The target is a WYL domain-containing protein from Sphingomonadaceae.

Target sequence: MLFPMSEPRKILSLQPSTKTPEEREAEALALLTLAIGRKQCVRWTYNEVDMEAAPQAVYLKKESLYCDAVVTHRNGVKSKELKLGSFRLSGLKGIKLSENGSELWPDIQLSDGRYGVIIAAWGQT

Starting antibody Fv, numbered sequentially along each chain: VH: QVQLQQSGAEVMKPGASVKISCKGTGYNFNFYLVEWVKQRPGHGLERIGEILPYYGVTNYNEKFRGKATFTADKSSKTAYMQLSSLTSEDSAVYYCARAPLLTFSMDYWGQGTSVTVSS VL: DVLMTQTPLSLPVSLGDQASISCRSSQSLLDGVGNNDLEWYLQKPGQSPKLLIYKASNRASGVPDRFSGSGSGTDFTLKISRVEAEDLGVYYCFQDYTKQPTFGGGTKLEIK

Folding the sequences together gives this model.
């Protein structure tokens, strides 16, 4: 029987963090940049939902870092409808690369003014 | 001044393991990819995979999964590739190279490490 | 895996000649935003490879402007406008578009 790896009993009782919020955000930025360049999906927890997502762009807008991504799975369940979502990097927890490949979202418009300063995107490195 | 210095040549027996080092100096080692490339005579260049040292994140060409293992020591600015269960097919020159996250281009290369597997 | 086919295998030249090397991929390297994930490397005799071109057409730092890259999709070309002795060696194209990046087989640029 598989045990959920995200919630061992010791972790639930006390989980001191050695990473600052700035360090976690820098980690997310680096891993998302790598995932975009390698056409890989990522996994993260966002608003207490475990997600697998295909990242499309990482950008700076109004002094905050964002990732536009298509969530393919929520809590292990395949998404019924694929949509491009925007995720503040500071809200991403436990980011890691997935073995699954990602696809370019066909409706993304990188020239759209909403993106501010693009840091990484498919074809913008 | 960017330099990647690899460990010296290795002569190995079949079935053994070997560990090749790659020390990066003159740049912020931990935040550049270290790429690994195999050059076997008659087979050109093959990309094995990569590590991002600060985070320990690795990617492998599927052909080399289980053959090659990457690690890095952030404090000594050294990346390692271990090759396991050596066969004559593993006889080659192995290169490390750095790549920036923005371009993924292998802009600086080590001098190469020759591995010879002989029975 | 993406197959990268280079032609010719060997390119004999005289110093000062133009040289043109072809690289063809088995699938398009053009992403949806217009970039081609194609690189060119030169390996001189007894040396490590050296980056010449990235994203199909951008020269790497320190690469002379006699080198130019062009092409899109599946067909790419490296041109050398006037070959110098330091340009001799083996040229490799490389795709990093997929999870399994691959090199071409190489083209040896050599003196007639």
């Amino acid at each position: 029987m598989l045990f959920p790896m995200s919630e061992p009993r010791k972790i639930l009782s006390l989980q001191p963090s050695t990473k600052t919020p700035e360090e976690r955000e820098a980690e997310a930025l680096a891993l998302l940049t790598l995932a975009i360049g390698r056409k890989q999906c990522v996994r993260w927890t966002y608003n207490e939902v475990d997600m697998e997502a295909a990242p499309q762009a990482v950008y700076l807008k109004k002094e905050s870092l964002y990732c536009d991504a298509v969530v393919t799975h929520r809590n292990g369940v395949k998404s019924k409808e694929l949509k491009l979502g925007s995720f503040r990097l500071s809200g991403l927890k436990g980011i890691k690369l997935s073995e699954n490949g990602s696809e370019l979202w066909p409706d993304i418009q990188l020239s759209d003014g909403r993106y501010g300063v693009i840091i990484a995107a498919w074809g913008q490195t | 001044q960017v330099q990647l210095q690899q460990s010296g040549a290795e002569v190995m027996k079949p079935g053994a393991s070997v560990k090749i080092s790659c020390k990066g100096t003159g740049y912020n080692f931990n935040f550049y990819l270290v790429e690994w490339v195999k050059q076997r005579p008659g087979h050109g260049l093959e990309r094995i995979g990569e590590i991002l040292p600060y985070y320990g994140v690795t990617n492998y060409n599927e052909k080399f999964r289980g053959k090659a293992t990457f690690t890095a020591d952030k404090s000594s600015k050294t990346a390692y590739m271990q090759l396991s269960s050596l066969t004559s097919e593993d006889s080659a020159v192995y290169y490390c190279a750095r790549a920036p996250l923005l371009t993924f281009s292998m802009d600086y290369w080590g001098q190469g490490t020759s591995v010879t597997v002989s029975s | 895996d993406v197959l990268m086919t280079q032609t010719p295998l060997s390119l004999p030249v005289s110093l000062g000649d133009q040289a043109s090397i072809s690289c063809r991929s088995s699938q398009s390297l053009l992403d949806g935003v217009g970039n081609n994930d194609l690189e060119w490397y030169l390996q001189k005799p007894g040396q490590s490879p050296k980056l010449l071109i990235y994203k199909a057409s951008n020269r790497a730092s320190g690469v002379p402007d006699r080198f130019s890259g062009s092409g899109s999709g599946t067909d790419f070309t490296l041109k050398i406008s006037r070959v110098e002795a330091e340009d001799l060696g083996v040229y490799y194209c490389f795709q990093d578009y997929t999870k399994q990046p691959t090199f071409g087989g190489g083209t040896k640029l050599e003196i007639k």

All structures and outcomes here are computed, with each change judged from a predicted interface rather than measured.

## Variant 1

VH Tyr55, in CDR-H2, hydrogen-bonds to the target's Ala26 backbone and lies against Glu27, Ala30 and Leu31; VH Thr103, in CDR-H3, has no steady contact. In which direction does VH p.Tyr55Ala + p.Thr103Val push binding?

Upward, by prediction, and this becomes the parent. Ala55 keeps only Leu31, while Val103 reaches target Thr125. The pose shifts, bringing VH Phe31, Leu52 and Tyr54 onto the helix at Ala26 and Ala30. Removing the ring may let these neighbours settle, though neither replacement is tested alone.

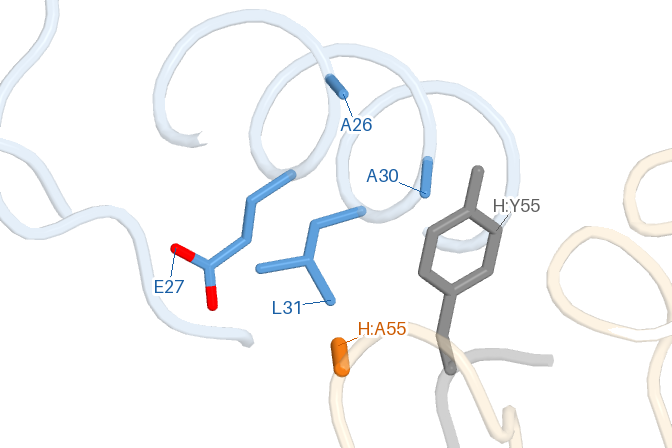
VH p.Tyr55Ala, old side chain gray and new orange, with target Ala26, Glu27, Ala30 and Leu31 in blue. Here and below, any dashes link polar atoms that lie close in one sampled model; the description keeps to bonds found in a majority of the models.

## Variant 2

VH Leu102 touches target Ile36, Ala120 and Gln124; VL Asn35 hydrogen-bonds to the target's Gly123 backbone. How would VH p.Leu102Phe + VL p.Asn35Thr affect complex formation?

It is predicted to be strongly disfavoured. Thr35 keeps the hydrogen bond, but Phe102 trades Ile36 for Thr125, and VH Val103 and VL Val33 lose contacts. The ring may fit poorly and displace its neighbours.

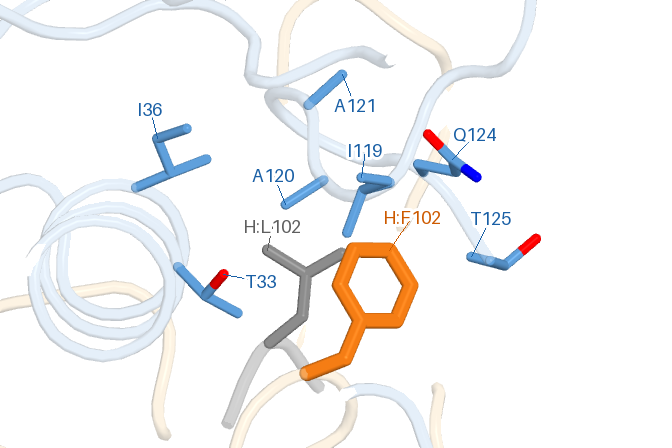
VH p.Leu102Phe with target Ile36, Ala120, Gln124 and Thr125.

## Variant 3

Consider VH p.Phe31Tyr, where the CDR-H1 ring rests on target Ala30. Does it raise, lower or preserve binding?

It lowers predicted binding. Tyr31 holds no steady contact, perhaps because its hydroxyl is poorly accommodated against this nonpolar patch.

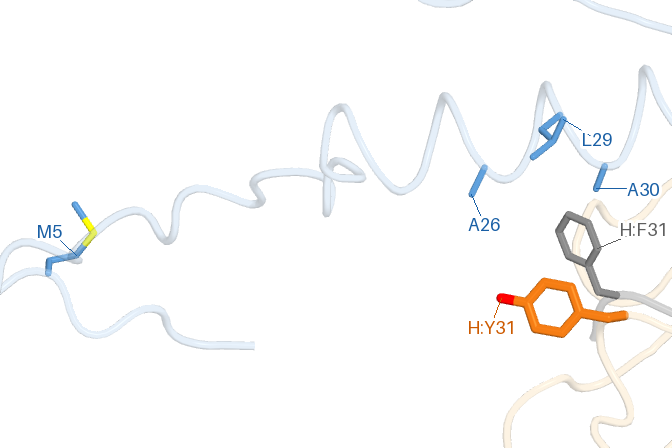
VH p.Phe31Tyr with target Ala26, Leu29 and Ala30.

## Variant 4

VL Lys99, in CDR-L3, touches target Gln40 and hydrogen-bonds to the target's Glu99 backbone. Is it true that VL p.Lys99Leu would leave binding unaffected?

No, binding is predicted to rise, making this the parent. Leu99 lies against Arg38 and Gln40, and VL Asp31 gains contact with target Lys39. Shedding a positive charge near Arg38 and Lys39 probably outweighs the hydrogen bonds lost here and at VL Asn35.

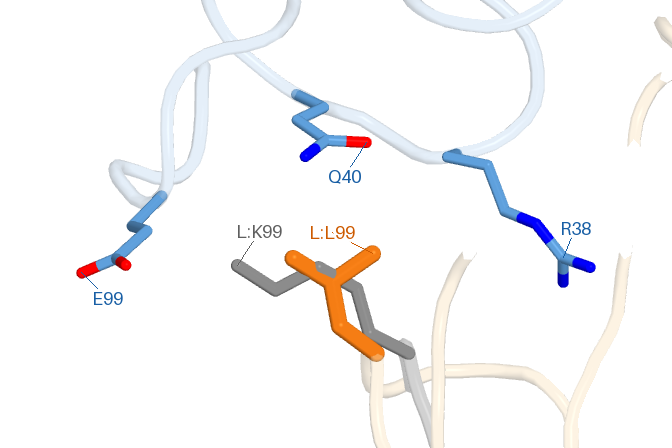
VL p.Lys99Leu with target Arg38, Gln40 and Glu99.

## Variant 5

VH Leu33 contacts target Leu34, and VH Glu50 forms a salt bridge with target Arg38. After VH p.Leu33Arg + p.Glu50Trp, does the binder attach better?

No, it is predicted to attach far less well, and no reliable pose emerges. Putting a charge against Leu34 and removing an acidic partner of Arg38 are both plausible causes.

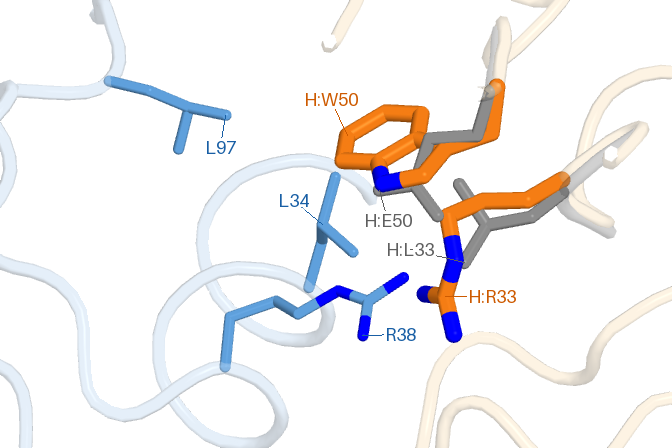
VH p.Leu33Arg + p.Glu50Trp laid onto the parent's pose, with target Leu34, Arg38 and Leu97.

## Variant 6

VH Tyr54 hydrogen-bonds to the target's Glu23 backbone and covers Ala26 and Glu27; VH Leu102 meets Ile36, Ala120 and Gln124. Which way does VH p.Tyr54Asp + p.Leu102Gly move binding?

Steeply downward, in the prediction. The pose shifts, with Asp54 only grazing Ala30 and Gly102 grazing Thr125. Aspartate may be repelled by the nearby glutamates, and glycine has no side chain to fill leucine's place.

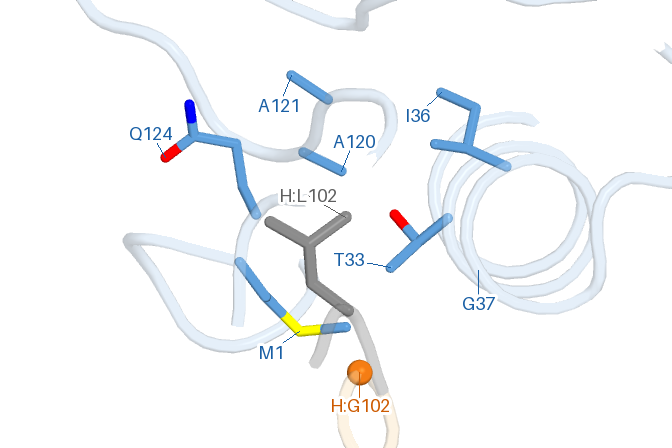
VH p.Leu102Gly with target Ile36, Ala120 and Gln124.

## Variant 7

VH Leu33 sits on target Leu34, while VL Asp31 forms a salt bridge with target Lys39. Predict the effect of VH p.Leu33Met + VL p.Asp31Gln on complex formation.

It is expected to be heavily disfavoured. The binder shifts, leaving Met33 and Gln31 just brushing target Lys10 and Arg9, respectively. Losing the charge pair, leucine's branched shape, or both may loosen its hold on the helix.

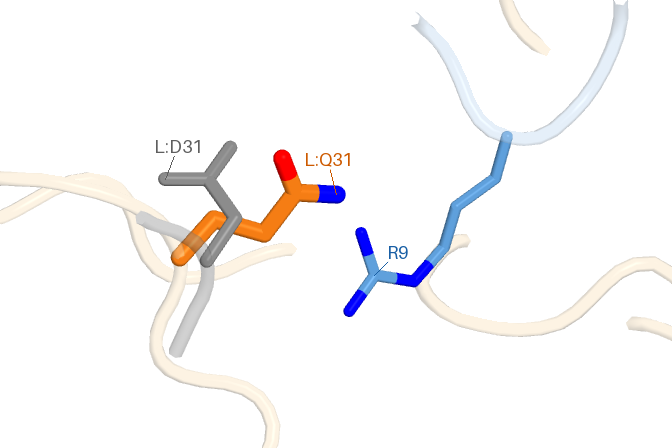
VL p.Asp31Gln with target Arg9, the parent laid onto the new pose.

## Variant 8

VH Leu101 spans target Ala30, Thr33 and Leu34; VL Leu99 touches Arg38 and Gln40. Does VH p.Leu101Asp + VL p.Leu99Ile raise, lower or preserve binding?

It sharply lowers modelled binding. In a shifted pose, Asp101 makes only faint contact, and Ile99 leaves Arg38 for target Gln40, Glu99 and Asn100. A carboxylate on the largely nonpolar helix face is the likelier problem, though the replacements are not separated.

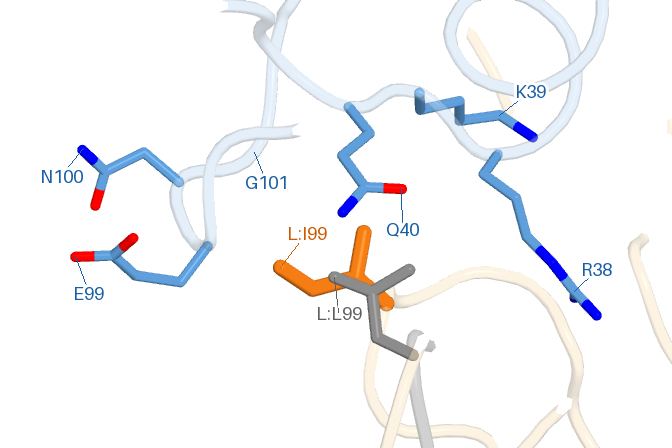
VL p.Leu99Ile with target Arg38, Gln40, Glu99 and Asn100.

## Variant 9

VH Leu33 rests against target Leu34. Would VH p.Leu33Phe leave binding unaffected?

No, predicted binding drops greatly. The binder adopts a different pose, with Phe33 against target Lys10. The original site probably lacks room for a ring, so hydrophobicity alone is not enough.

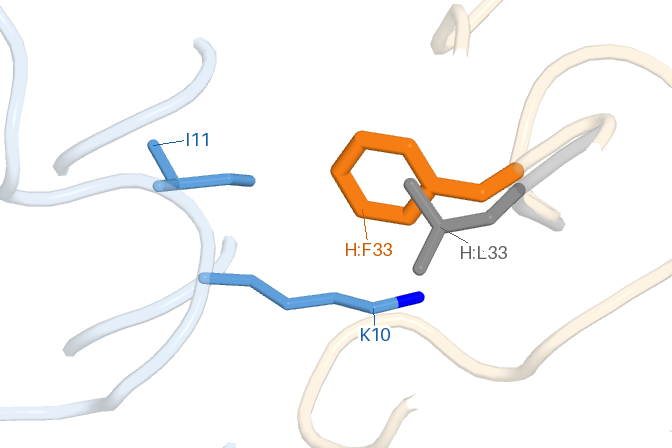
VH p.Leu33Phe with target Lys10 and Ile11, the parent laid onto the new pose.

## Variant 10

VH Leu33 and Leu101 both contact target Leu34, and Leu101 also reaches Ala30 and Thr33. Does the binder attach better after VH p.Leu33Ile + p.Leu101Val?

No, it is expected to attach less well. Ile33 retains Leu34, but Val101 keeps only Thr33, and VH Phe31 and Ala55 lose their helix contacts. Valine may be too short to span this surface.

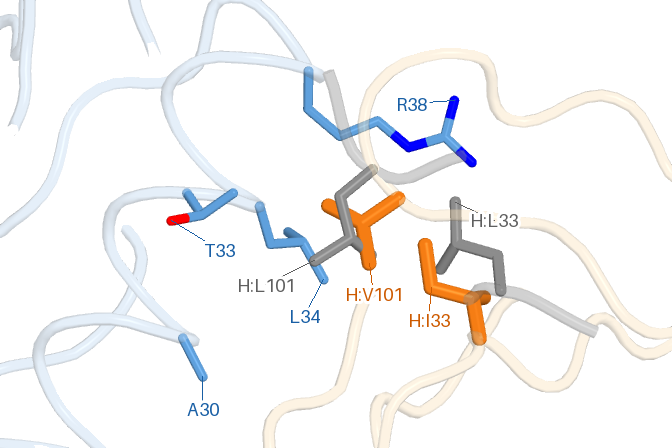
VH p.Leu33Ile + p.Leu101Val with target Ala30, Thr33 and Leu34.

## Variant 11

VH Tyr54 lies over target Ala26 and Glu27 and hydrogen-bonds to the Glu23 backbone. In which direction does VH p.Tyr54Trp push binding?

Downward, as computed. Trp54 touches Ala26 and Ala30 without the hydrogen bond, while VH Phe31 and Leu101 lose Ala30. The larger ring seems to crowd out its neighbours.

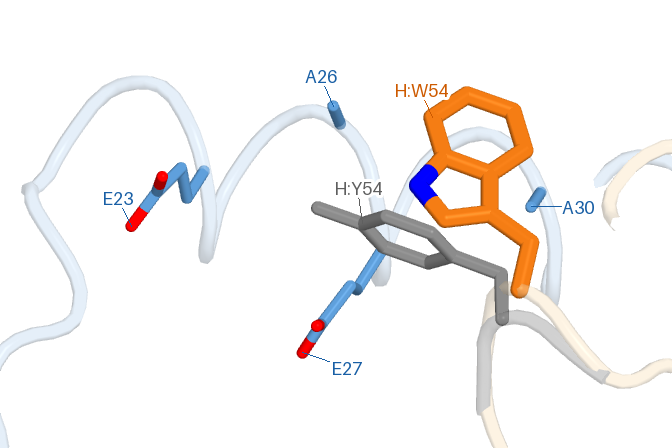
VH p.Tyr54Trp with target Glu23, Ala26, Glu27 and Ala30.

## Variant 12

VH Phe31 contacts target Ala30, and VL Asp37 forms a salt bridge with target Lys39. What does VH p.Phe31Tyr + VL p.Asp37Leu do to complex formation?

The prediction strongly disfavours it, yielding no dependable pose. Tyr31 alone cost less in an earlier parent, which suggests that losing the salt bridge adds to the damage.

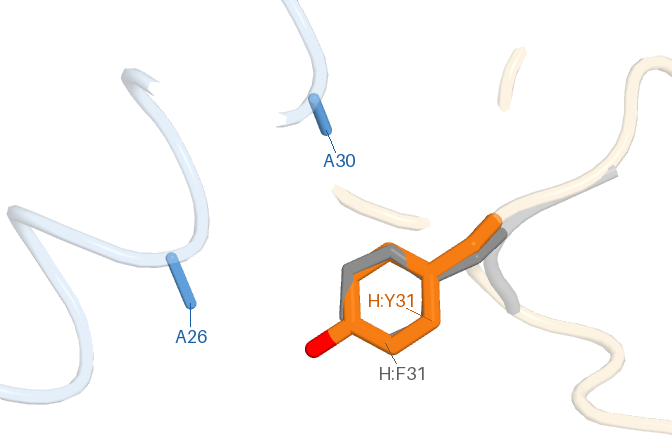
VH p.Phe31Tyr laid onto the parent's pose, with target Ala26 and Ala30.

## Variant 13

VH Leu52 touches target Ala30, while VL Asp96 only skims target Arg38. Consider VH p.Leu52Tyr + VL p.Asp96Asn: is binding raised, lowered or preserved?

It is predicted to be lowered. Tyr52 adds Leu34 and Asn96 hydrogen-bonds to Arg38, but VH Phe31 loses Ala30 and VH Tyr54 leaves Ala26 and Glu27. Crowding, or the loss of negative charge near Arg38, may outweigh the gains.

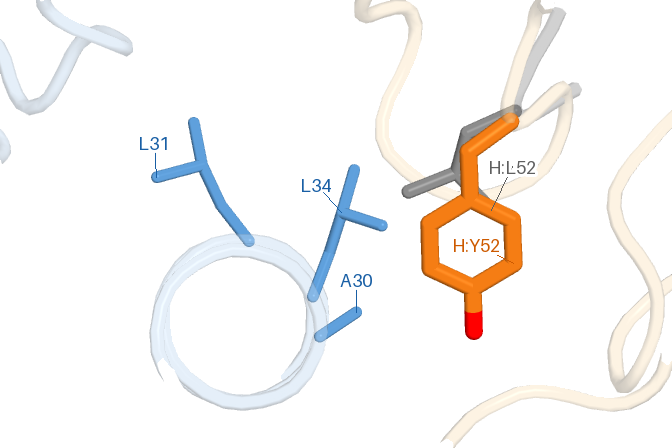
VH p.Leu52Tyr with target Ala30, Leu31 and Leu34.

## Variant 14

VH Tyr54 contacts target Ala26, Glu27 and the Glu23 backbone. Is it true that VH p.Tyr54Gln would leave binding unaffected?

Yes, predicted binding is essentially unchanged, and the parent stays. Gln54 touches Ala26 and Ala30, while VH Phe31 gains target Leu29. Neither the ring nor its hydrogen bond appears essential.

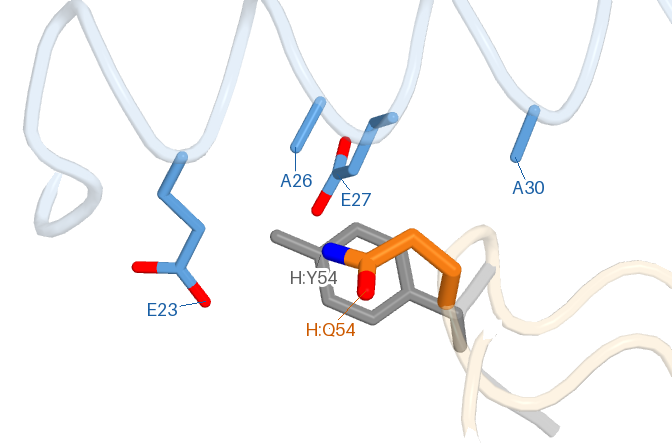
VH p.Tyr54Gln with target Glu23, Ala26, Glu27 and Ala30.

## Variant 15

VH Tyr54 meets target Glu23, Ala26 and Glu27, and VH Phe104 leans on target Arg38. After VH p.Tyr54Met + p.Phe104Leu, does the binder attach better?

Yes, it is predicted to attach better and becomes the parent. Met54 covers Ala26, Glu27 and Ala30, while VH Leu104 touches Gly37 and Arg38. VH Phe31 and Leu52 also gain helix contacts. Slimmer nonpolar side chains may follow the helix more closely, though neither replacement can take sole credit.

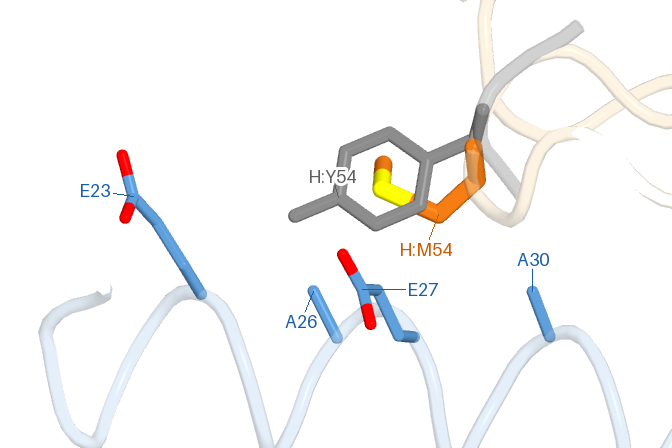
VH p.Tyr54Met with target Glu23, Ala26, Glu27 and Ala30.

## Variant 16

VH Leu102 contacts target Ile36, Ala120 and Gln124; VH Leu104 contacts Gly37 and Arg38. Which way does VH p.Leu102Tyr + p.Leu104Ser push binding?

Downward, by prediction. Tyr102 packs more widely and hydrogen-bonds to the backbones of Ala121, Gly123 and Gln124, but Ser104 hardly reaches the target. Its lost packing may outweigh those gains, or the ring may displace VH Val103 and VL Val33, which lose contacts as they did with Phe102.

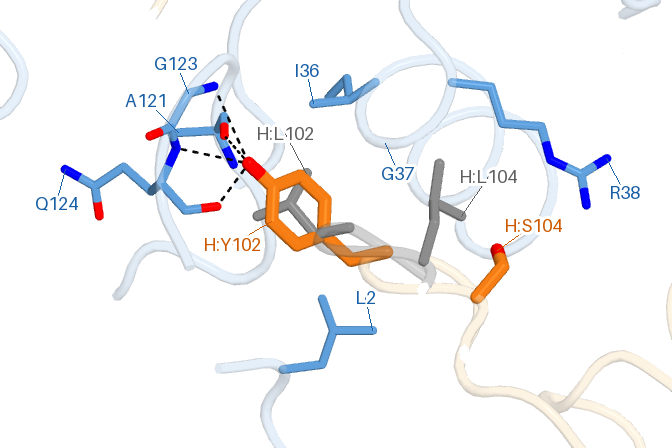
VH p.Leu102Tyr + p.Leu104Ser with target Ile36, Arg38, Ala121, Gly123 and Gln124.

## What the predictions favour

The best design is variant 15, carrying VH p.Tyr54Met + p.Tyr55Ala + p.Thr103Val + p.Phe104Leu + VL p.Lys99Leu. Its modelled interface is confident, and it is predicted to bind far better than the start.

Final sequence: VH: QVQLQQSGAEVMKPGASVKISCKGTGYNFNFYLVEWVKQRPGHGLERIGEILPMAGVTNYNEKFRGKATFTADKSSKTAYMQLSSLTSEDSAVYYCARAPLLVLSMDYWGQGTSVTVSS VL: DVLMTQTPLSLPVSLGDQASISCRSSQSLLDGVGNNDLEWYLQKPGQSPKLLIYKASNRASGVPDRFSGSGSGTDFTLKISRVEAEDLGVYYCFQDYTLQPTFGGGTKLEIK

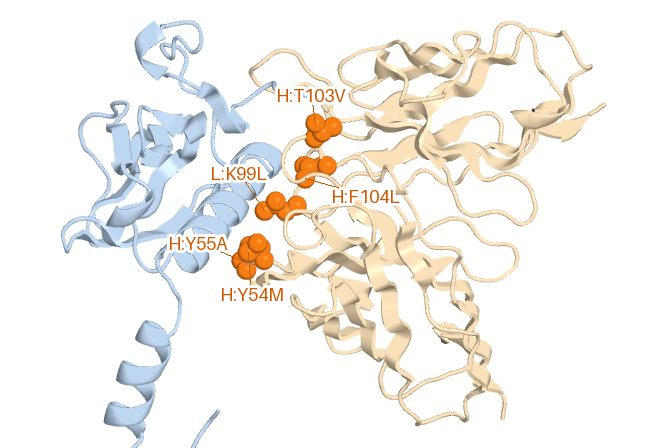
The final complex, target pale blue and binder pale orange, with side chains that differ from the start as orange spheres.

The predictions favour closely fitted nonpolar side chains along the target helix from Ala26 to Gly37: VH Phe31, leucines at VH 33, 52, 101 and 104, flexible Met54 and small Ala55. VH Leu102 and Val103, with VL Val33, hold the target's C-terminal stretch.

Target Arg38 and Lys39 favour acidic partners, VH Glu35 and Glu50 for the former and VL Asp31 and Asp37 for the latter, with uncharged VL Leu99 alongside.

Avoid tyrosine at VH 31, phenylalanine at VH 33 and tryptophan at VH 54. Paired replacements also caution against charges on the helix face, rings at VH 52 or 102, shortening the CDR-H3 leucines, and removing acids near Arg38 or Lys39. Extra contacts at one position do not ensure better predicted binding, especially when neighbours lose theirs.